# Reading a nanobody interface with ClpS, mutation by mutation

The target is ClpS from Actinomycetota, an adapter protein that delivers substrates to the ATP-dependent Clp protease. The site considered here spans the face of a helix, neighboring strands and nearby loops. Every structure and binding outcome below comes from prediction, and none has been measured.

Target sequence: MPTTLEPTQVAEPAADERVAEDHPWIVLVWNDPVNLMSYVTFVLQKLFGYSLEKATELMLDVHQKGRAVVANGTREQAEMHVFRLHEHGLWATMEKDGQDG

Starting nanobody (VHH): QVQLQESGGGLVQAGGSLRLSCAASGRTFSNYVEGWYRQAPGKEREFVATINSFGNTIYADSVKGRFTISRDNAKNTVYLQMNSLKPEDTAVYYCAARSIVRPGRSPTSPVGYSYWGQGTQVTVSS

Residues are numbered sequentially along each chain, with no antibody scheme.

In the starting model, the binder's CDR2 lies against target F83, H86 and E87 on the helix and P33, G89 and W91 in the loops. Its CDR3 meets target V82, W91 and the strand residues W25, W30 and M94. Each step mutates the best design so far and is judged against it, and only favorable steps are carried forward.

## Around target W91 and the helix

Step 1 makes two mutations in the binder's CDR3, R98→A and R105→Y, and is computed to be strongly unfavorable. Beforehand, R98 only grazes target W91, and R105 target W30. Afterward, the nanobody cannot be placed reliably on ClpS. Such light contacts do not explain so large a loss.

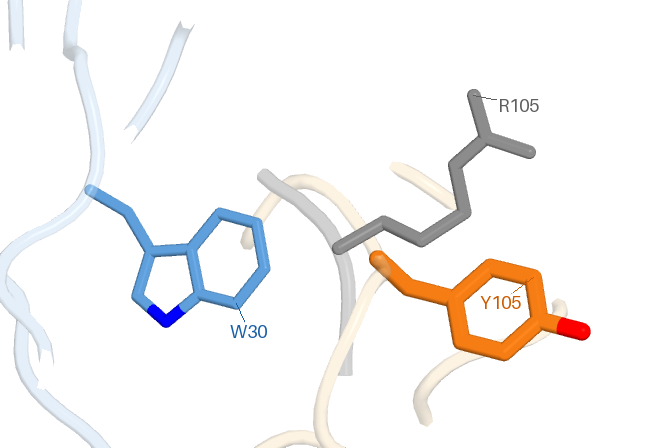
R105→Y near target W30, with the variant laid onto the earlier pose, the old side chain in gray, the new one in orange and the target residue in blue. Only one of the repeated predictions is pictured each time, with dashes for its possible hydrogen bonds; the text counts only contacts that most of the models share.

Step 2 pairs N52→I with F54→S in CDR2, and the computed effect is very unfavorable. Binder N52 had hydrogen-bonded to the backbone of target H86 and rested on W91, while binder F54 covered target F83, H86 and E87. Isoleucine has no side-chain group to make that bond, and serine covers little surface. Either change could explain why no dependable pose emerges.

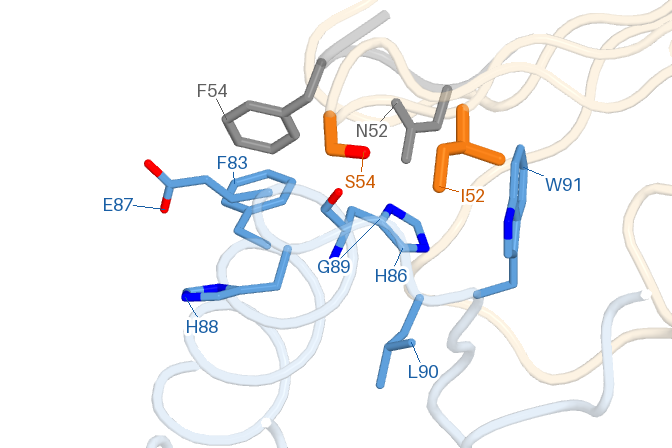
N52→I and F54→S overlaid on the earlier pose, with target F83, H86, E87 and W91 among the residues drawn.

Step 3 tries T50→W alone, which is computed to be highly unfavorable. The small CDR2 threonine sits against target W91, and with tryptophan there the model finds no convincing complex. Two indole rings can stack well when they have room, but this spot probably lacks it.

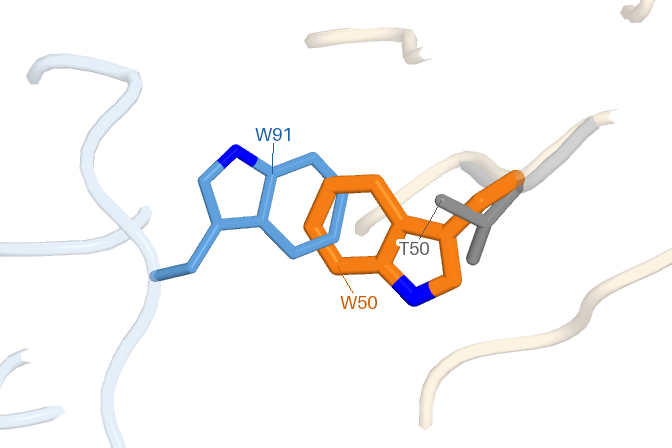
T50→W beside target W91, superimposed on the earlier pose.

In step 4, V33→T in CDR1 and N52→F in CDR2 are together computed to be strongly unfavorable. Binder V33 had only brushed target H86 and W91, and threonine is similar in shape but more polar. Phenylalanine at 52 adds bulk and cannot hydrogen-bond to the target's H86 backbone. That seems the likelier reason the pose becomes uncertain, though the step does not separate the two.

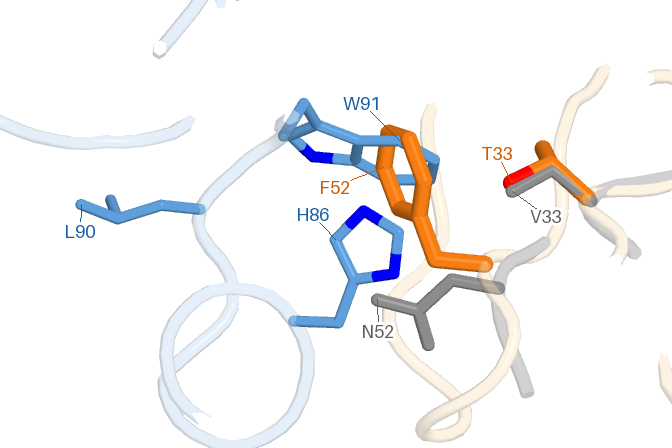
N52→F and V33→T laid onto the earlier pose, near target H86, L90 and W91.

## CDR3 beside target W30 and W25

Step 5 introduces R105→G, is computed to be strongly favorable, and gives the best design so far. Glycine, like the arginine before it, makes only glancing contact with target W30, while over in CDR2 binder I58 gains packing against target V34. The local contacts say little about the gain. Glycine may let CDR3 adopt a backbone shape that other residues resist, or it may simply clear an awkward side chain away.

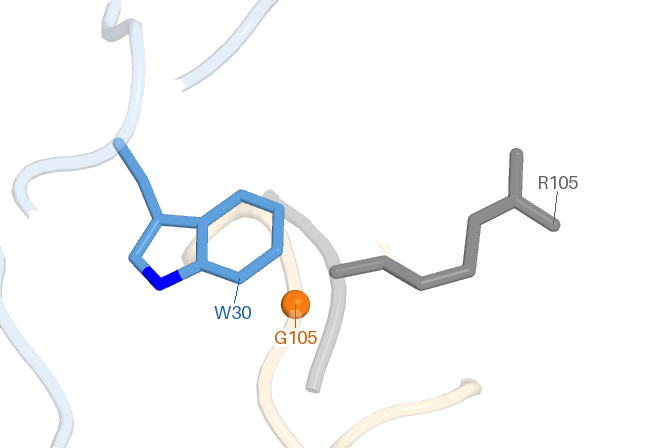
R105→G next to target W30.

Step 6 makes G105→M, a mutation computed to be very unfavorable. The glycine's faint contact with target W30 gives way to a complex that cannot be modelled with confidence. Methionine often packs well on aromatic rings, so the result suggests that the loop's fit matters more here than extra hydrophobic surface.

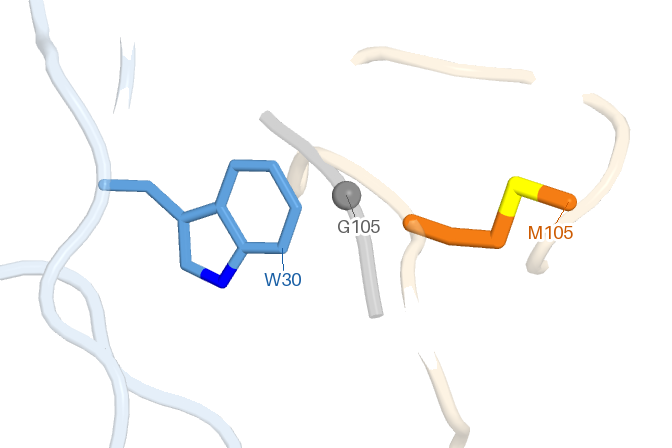
G105→M next to target W30.

Step 7 combines G105→F with S106→Y and is computed to be highly unfavorable. Both original binder residues skim target W30, and S106 also skims target N31. With two aromatic rings in their place, no reliable pose remains. Crowding is a plausible cause, as is the loss of glycine's flexibility.

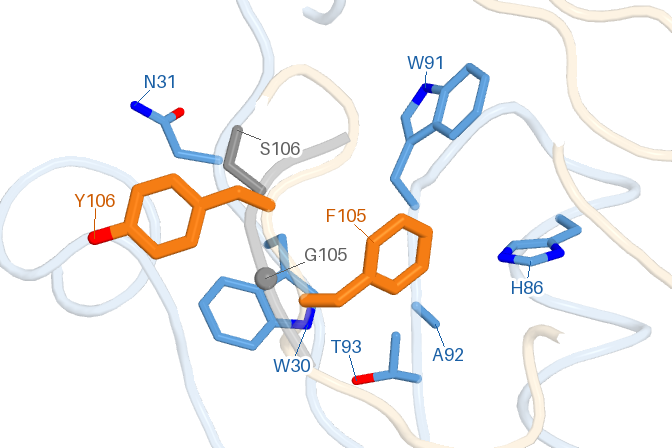
G105→F and S106→Y on the earlier pose, with target residues including W30, N31, W91 and T93.

For step 8, V101→W with S106→I, the computed outcome is strongly unfavorable. Binder V101 had nestled against target W25 and M94, and binder S106 lay at the fringe of target W30 and N31. The variant has no well-defined placement. Tryptophan may overfill a patch that valine already fits, although the branched, nonpolar isoleucine could also disturb the loop.

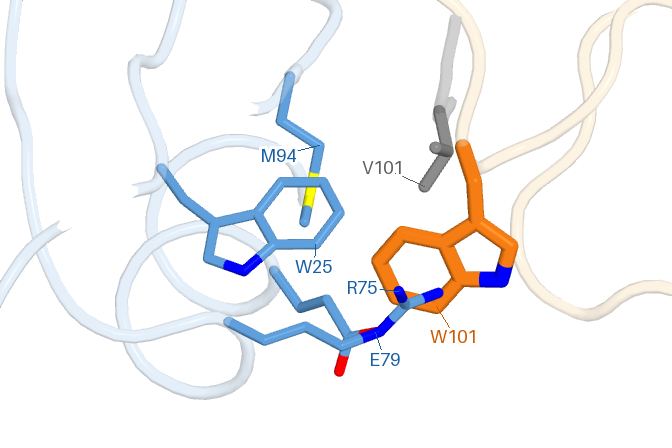
V101→W overlaid on the earlier pose, among target W25, R75, E79 and M94.

## The helix face and the strand at target M94

Step 9 brings F54→Y in CDR2 and R102→P in CDR3, and is computed to be very unfavorable. Tyrosine keeps the packing on target F83, H86 and E87. Proline leans on target E95 but loses the backbone-to-backbone hydrogen bond that R102 made with target M94. Proline has no amide hydrogen to donate, which makes it the likelier culprit.

Meanwhile, binder N52 gains packing on target H86 and a hydrogen bond to the L90 backbone, and binder S53 bonds to target H86. A design can add contacts and still rank far lower.

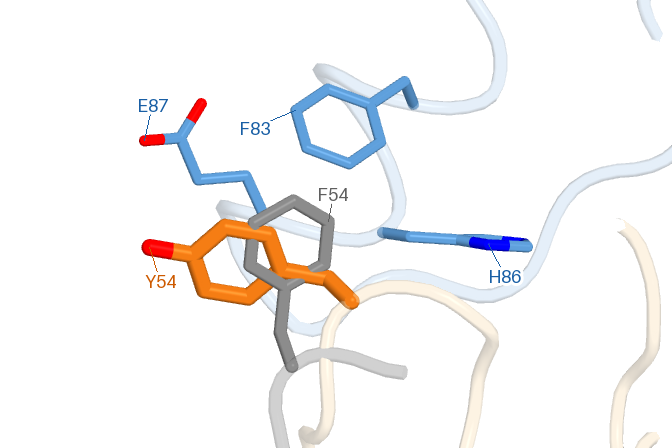
F54→Y against target F83, H86 and E87.

Step 10 tests V33→F with N52→F, a pair computed to be highly unfavorable. In the best design so far, both binder residues press on target W91, and N52 also bonds to the target's H86 backbone. No trustworthy pose survives the change, perhaps because two phenyl rings compete for space at one tryptophan while a polar anchor is removed.

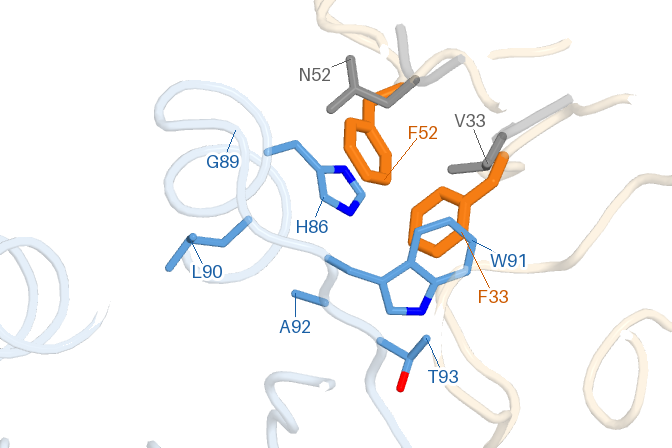
V33→F and N52→F with target H86 and the stretch from G89 to T93.

Step 11 makes F54→K and R102→K and is computed to be favorable, so both mutations enter the best design so far. Binder K54 still lies across target F83, H86 and E87. Its hydrocarbon stem can stand in for the ring, and its charge may suit the glutamate, although no salt bridge is modelled. Binder K102 keeps the backbone bond to target M94 and adds packing on E95.

Binder S53 now meets target F83, and binder N52 gains the same H86 and L90 contacts as in step 9, so those two cannot alone account for the result. Neither lysine can be credited separately.

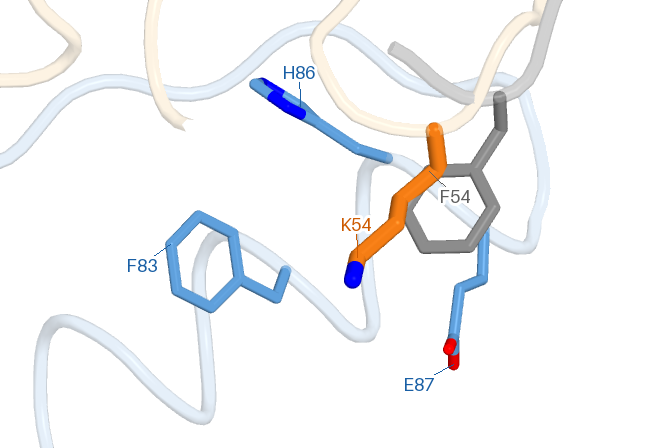
F54→K against target F83, H86 and E87.

## Along CDR3 and across the target's loops and strands

Step 12 tries G105→V, and its computed effect is strongly unfavorable. Where glycine lightly touched target W30, valine leaves the nanobody without a credible pose. Size alone is an incomplete explanation, since the starting design held a pose with arginine here. A preference for glycine's backbone freedom would fit every variant at this position.

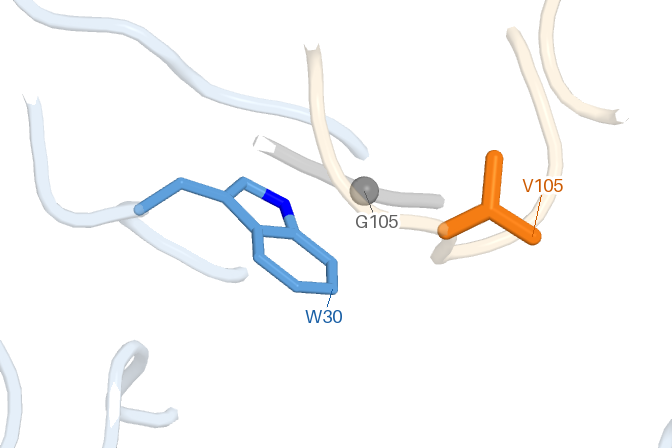
G105→V next to target W30.

Step 13 places V111→R in CDR3 and is computed to be very unfavorable. Neither residue has a lasting contact with the target, yet the pose shifts. Binder I100, V101 and P103 gain packing on target H86, E79 and W25, respectively. In exchange, binder N52 loses both hydrogen bonds to the target backbone, and binder S53 leaves target F83. Valine may help shape CDR3 so that both loops can engage at once.

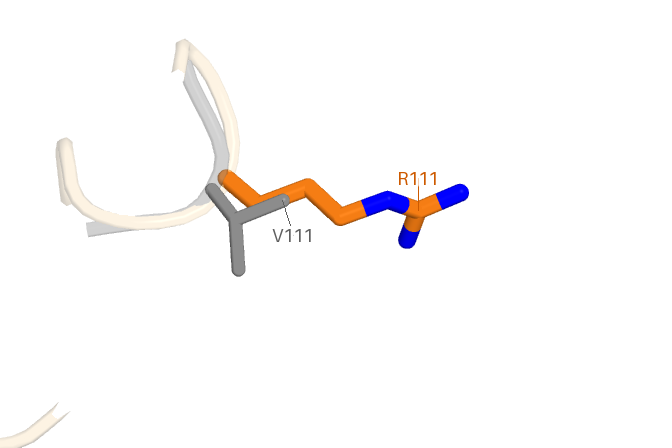
V111→R with the old binder laid onto the new pose, and no target residue near enough to draw.

In step 14, I58→V and K102→L are computed to be highly unfavorable. Binder I58 in CDR2 had spanned target D32, P33, V34 and W91, while binder K102 bonded to target M94 and rested on E95. The variant's position on ClpS is unresolved. Valine, one carbon smaller, may cover the loop patch less well. Leucine could still make the backbone bond in principle, but offers no positive charge to the nearby glutamate.

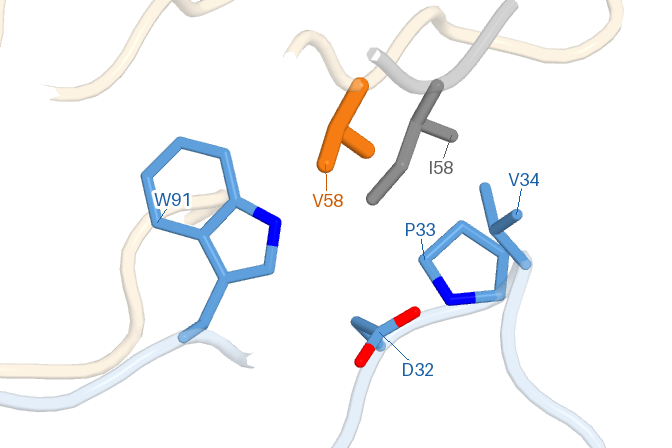
I58→V beside target D32, P33, V34 and W91.

Step 15 joins N31→I in the binder's CDR1 to P107→F in CDR3, with a strongly unfavorable computed result. Binder N31 had made marginal contact with target F83, and binder P107 sat against target W91. No firm pose is found afterward. Phenylalanine both adds bulk and releases proline's hold on the backbone, which may matter more than the peripheral CDR1 change.

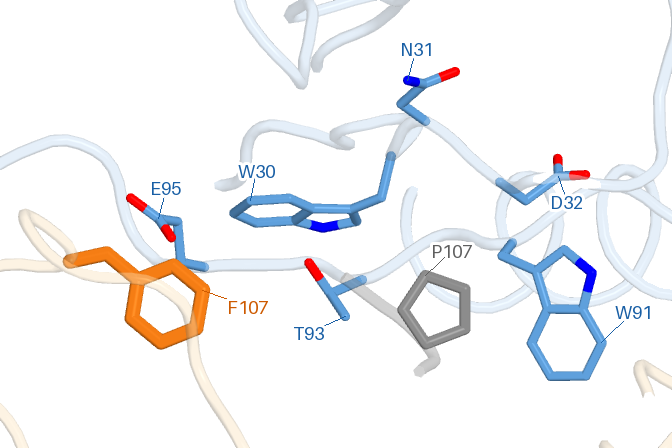
P107→F superimposed on the earlier pose, with target residues including W30, D32 and W91.

Step 16 combines N52→F with V101→Y and is computed to be very unfavorable. By now binder N52 bonds to the backbones of target H86 and L90 and packs against H86 and W91, while binder V101 rests on target W25 and M94. With rings at both positions, the model settles on no clear arrangement. Every replacement at either position has fared badly, though always alongside a second mutation.

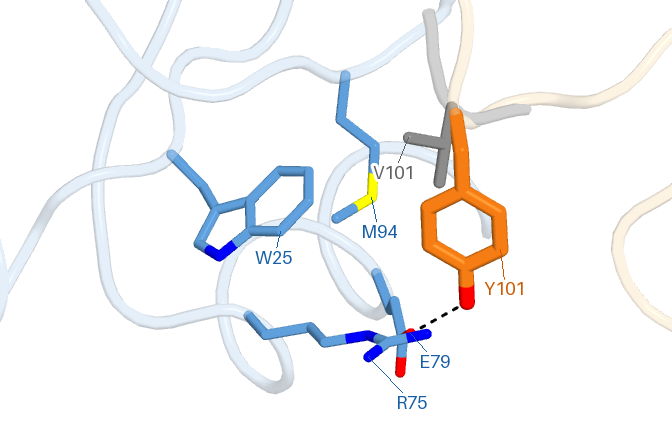
V101→Y among target W25, R75, E79 and M94.

Step 17 makes K102→R and P103→G in CDR3, a pair that is computed to be favorable and is kept. The restored arginine retains the backbone bond to target M94 and trades lysine's packing on E95 for a salt bridge with target D100. Binder G103 just reaches target T93, whereas proline had no consistent contact. R102 lacked this salt bridge in earlier designs, so a more flexible neighbor may help it reach, but neither mutation is tested alone.

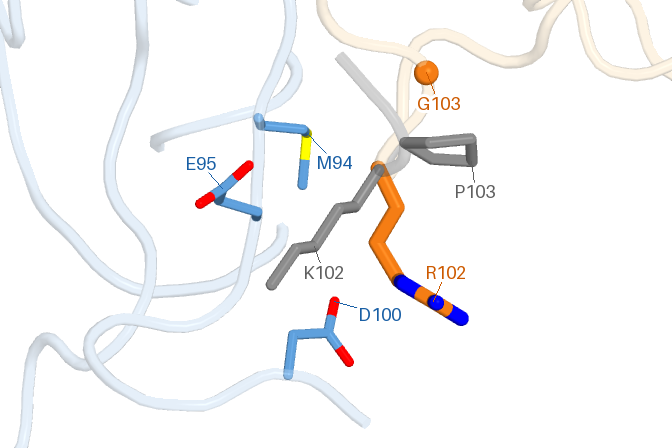
K102→R and P103→G with target M94, E95 and D100.

## The interface as a whole

The design from step 17 is the best overall. It differs from the start by F54→K, P103→G and R105→G, a combination computed to be strongly favorable, and its interface is predicted with confidence.

Final sequence: QVQLQESGGGLVQAGGSLRLSCAASGRTFSNYVEGWYRQAPGKEREFVATINSKGNTIYADSVKGRFTISRDNAKNTVYLQMNSLKPEDTAVYYCAARSIVRGGGSPTSPVGYSYWGQGTQVTVSS

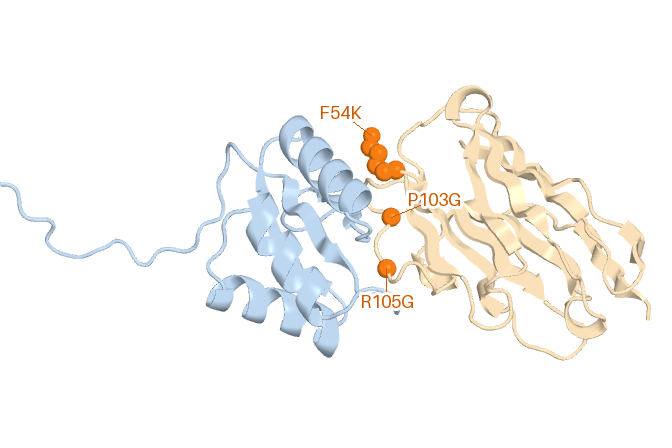
The whole final complex, with the target in pale blue, the binder in pale orange and the side chains that differ from the start as orange spheres.

The predictions favor a binder that surrounds target W91 with modestly sized side chains, here V33, T50, N52, I58 and P107. Binder I58, P107 and T108 extend that packing over the target loop from D32 to V34. At the helix, they favor small polar residues: binder N52 and N56 hydrogen-bond to the target backbone, and S53 to target H86. Beside them, position 54 appears to need enough length to cover target F83, H86 and E87, as lysine does.

In CDR3, the favored pattern is aliphatic I100 against target V82 and F83, and compact V101 against target W25 and M94. Binder positions 100 and 102 both pair with the backbone of target M94, and arginine at 102 also reaches target D100. Glycine at binder position 105 is the best-supported single preference, while glycine at 103 has support only as part of a pair.

The predictions argue against crowding the target's tryptophans with new aromatic rings, giving up the hydrogen bonds of binder N52, or putting proline at 102. They also disfavor arginine in place of binder V111, even though that position makes no steady contact with ClpS.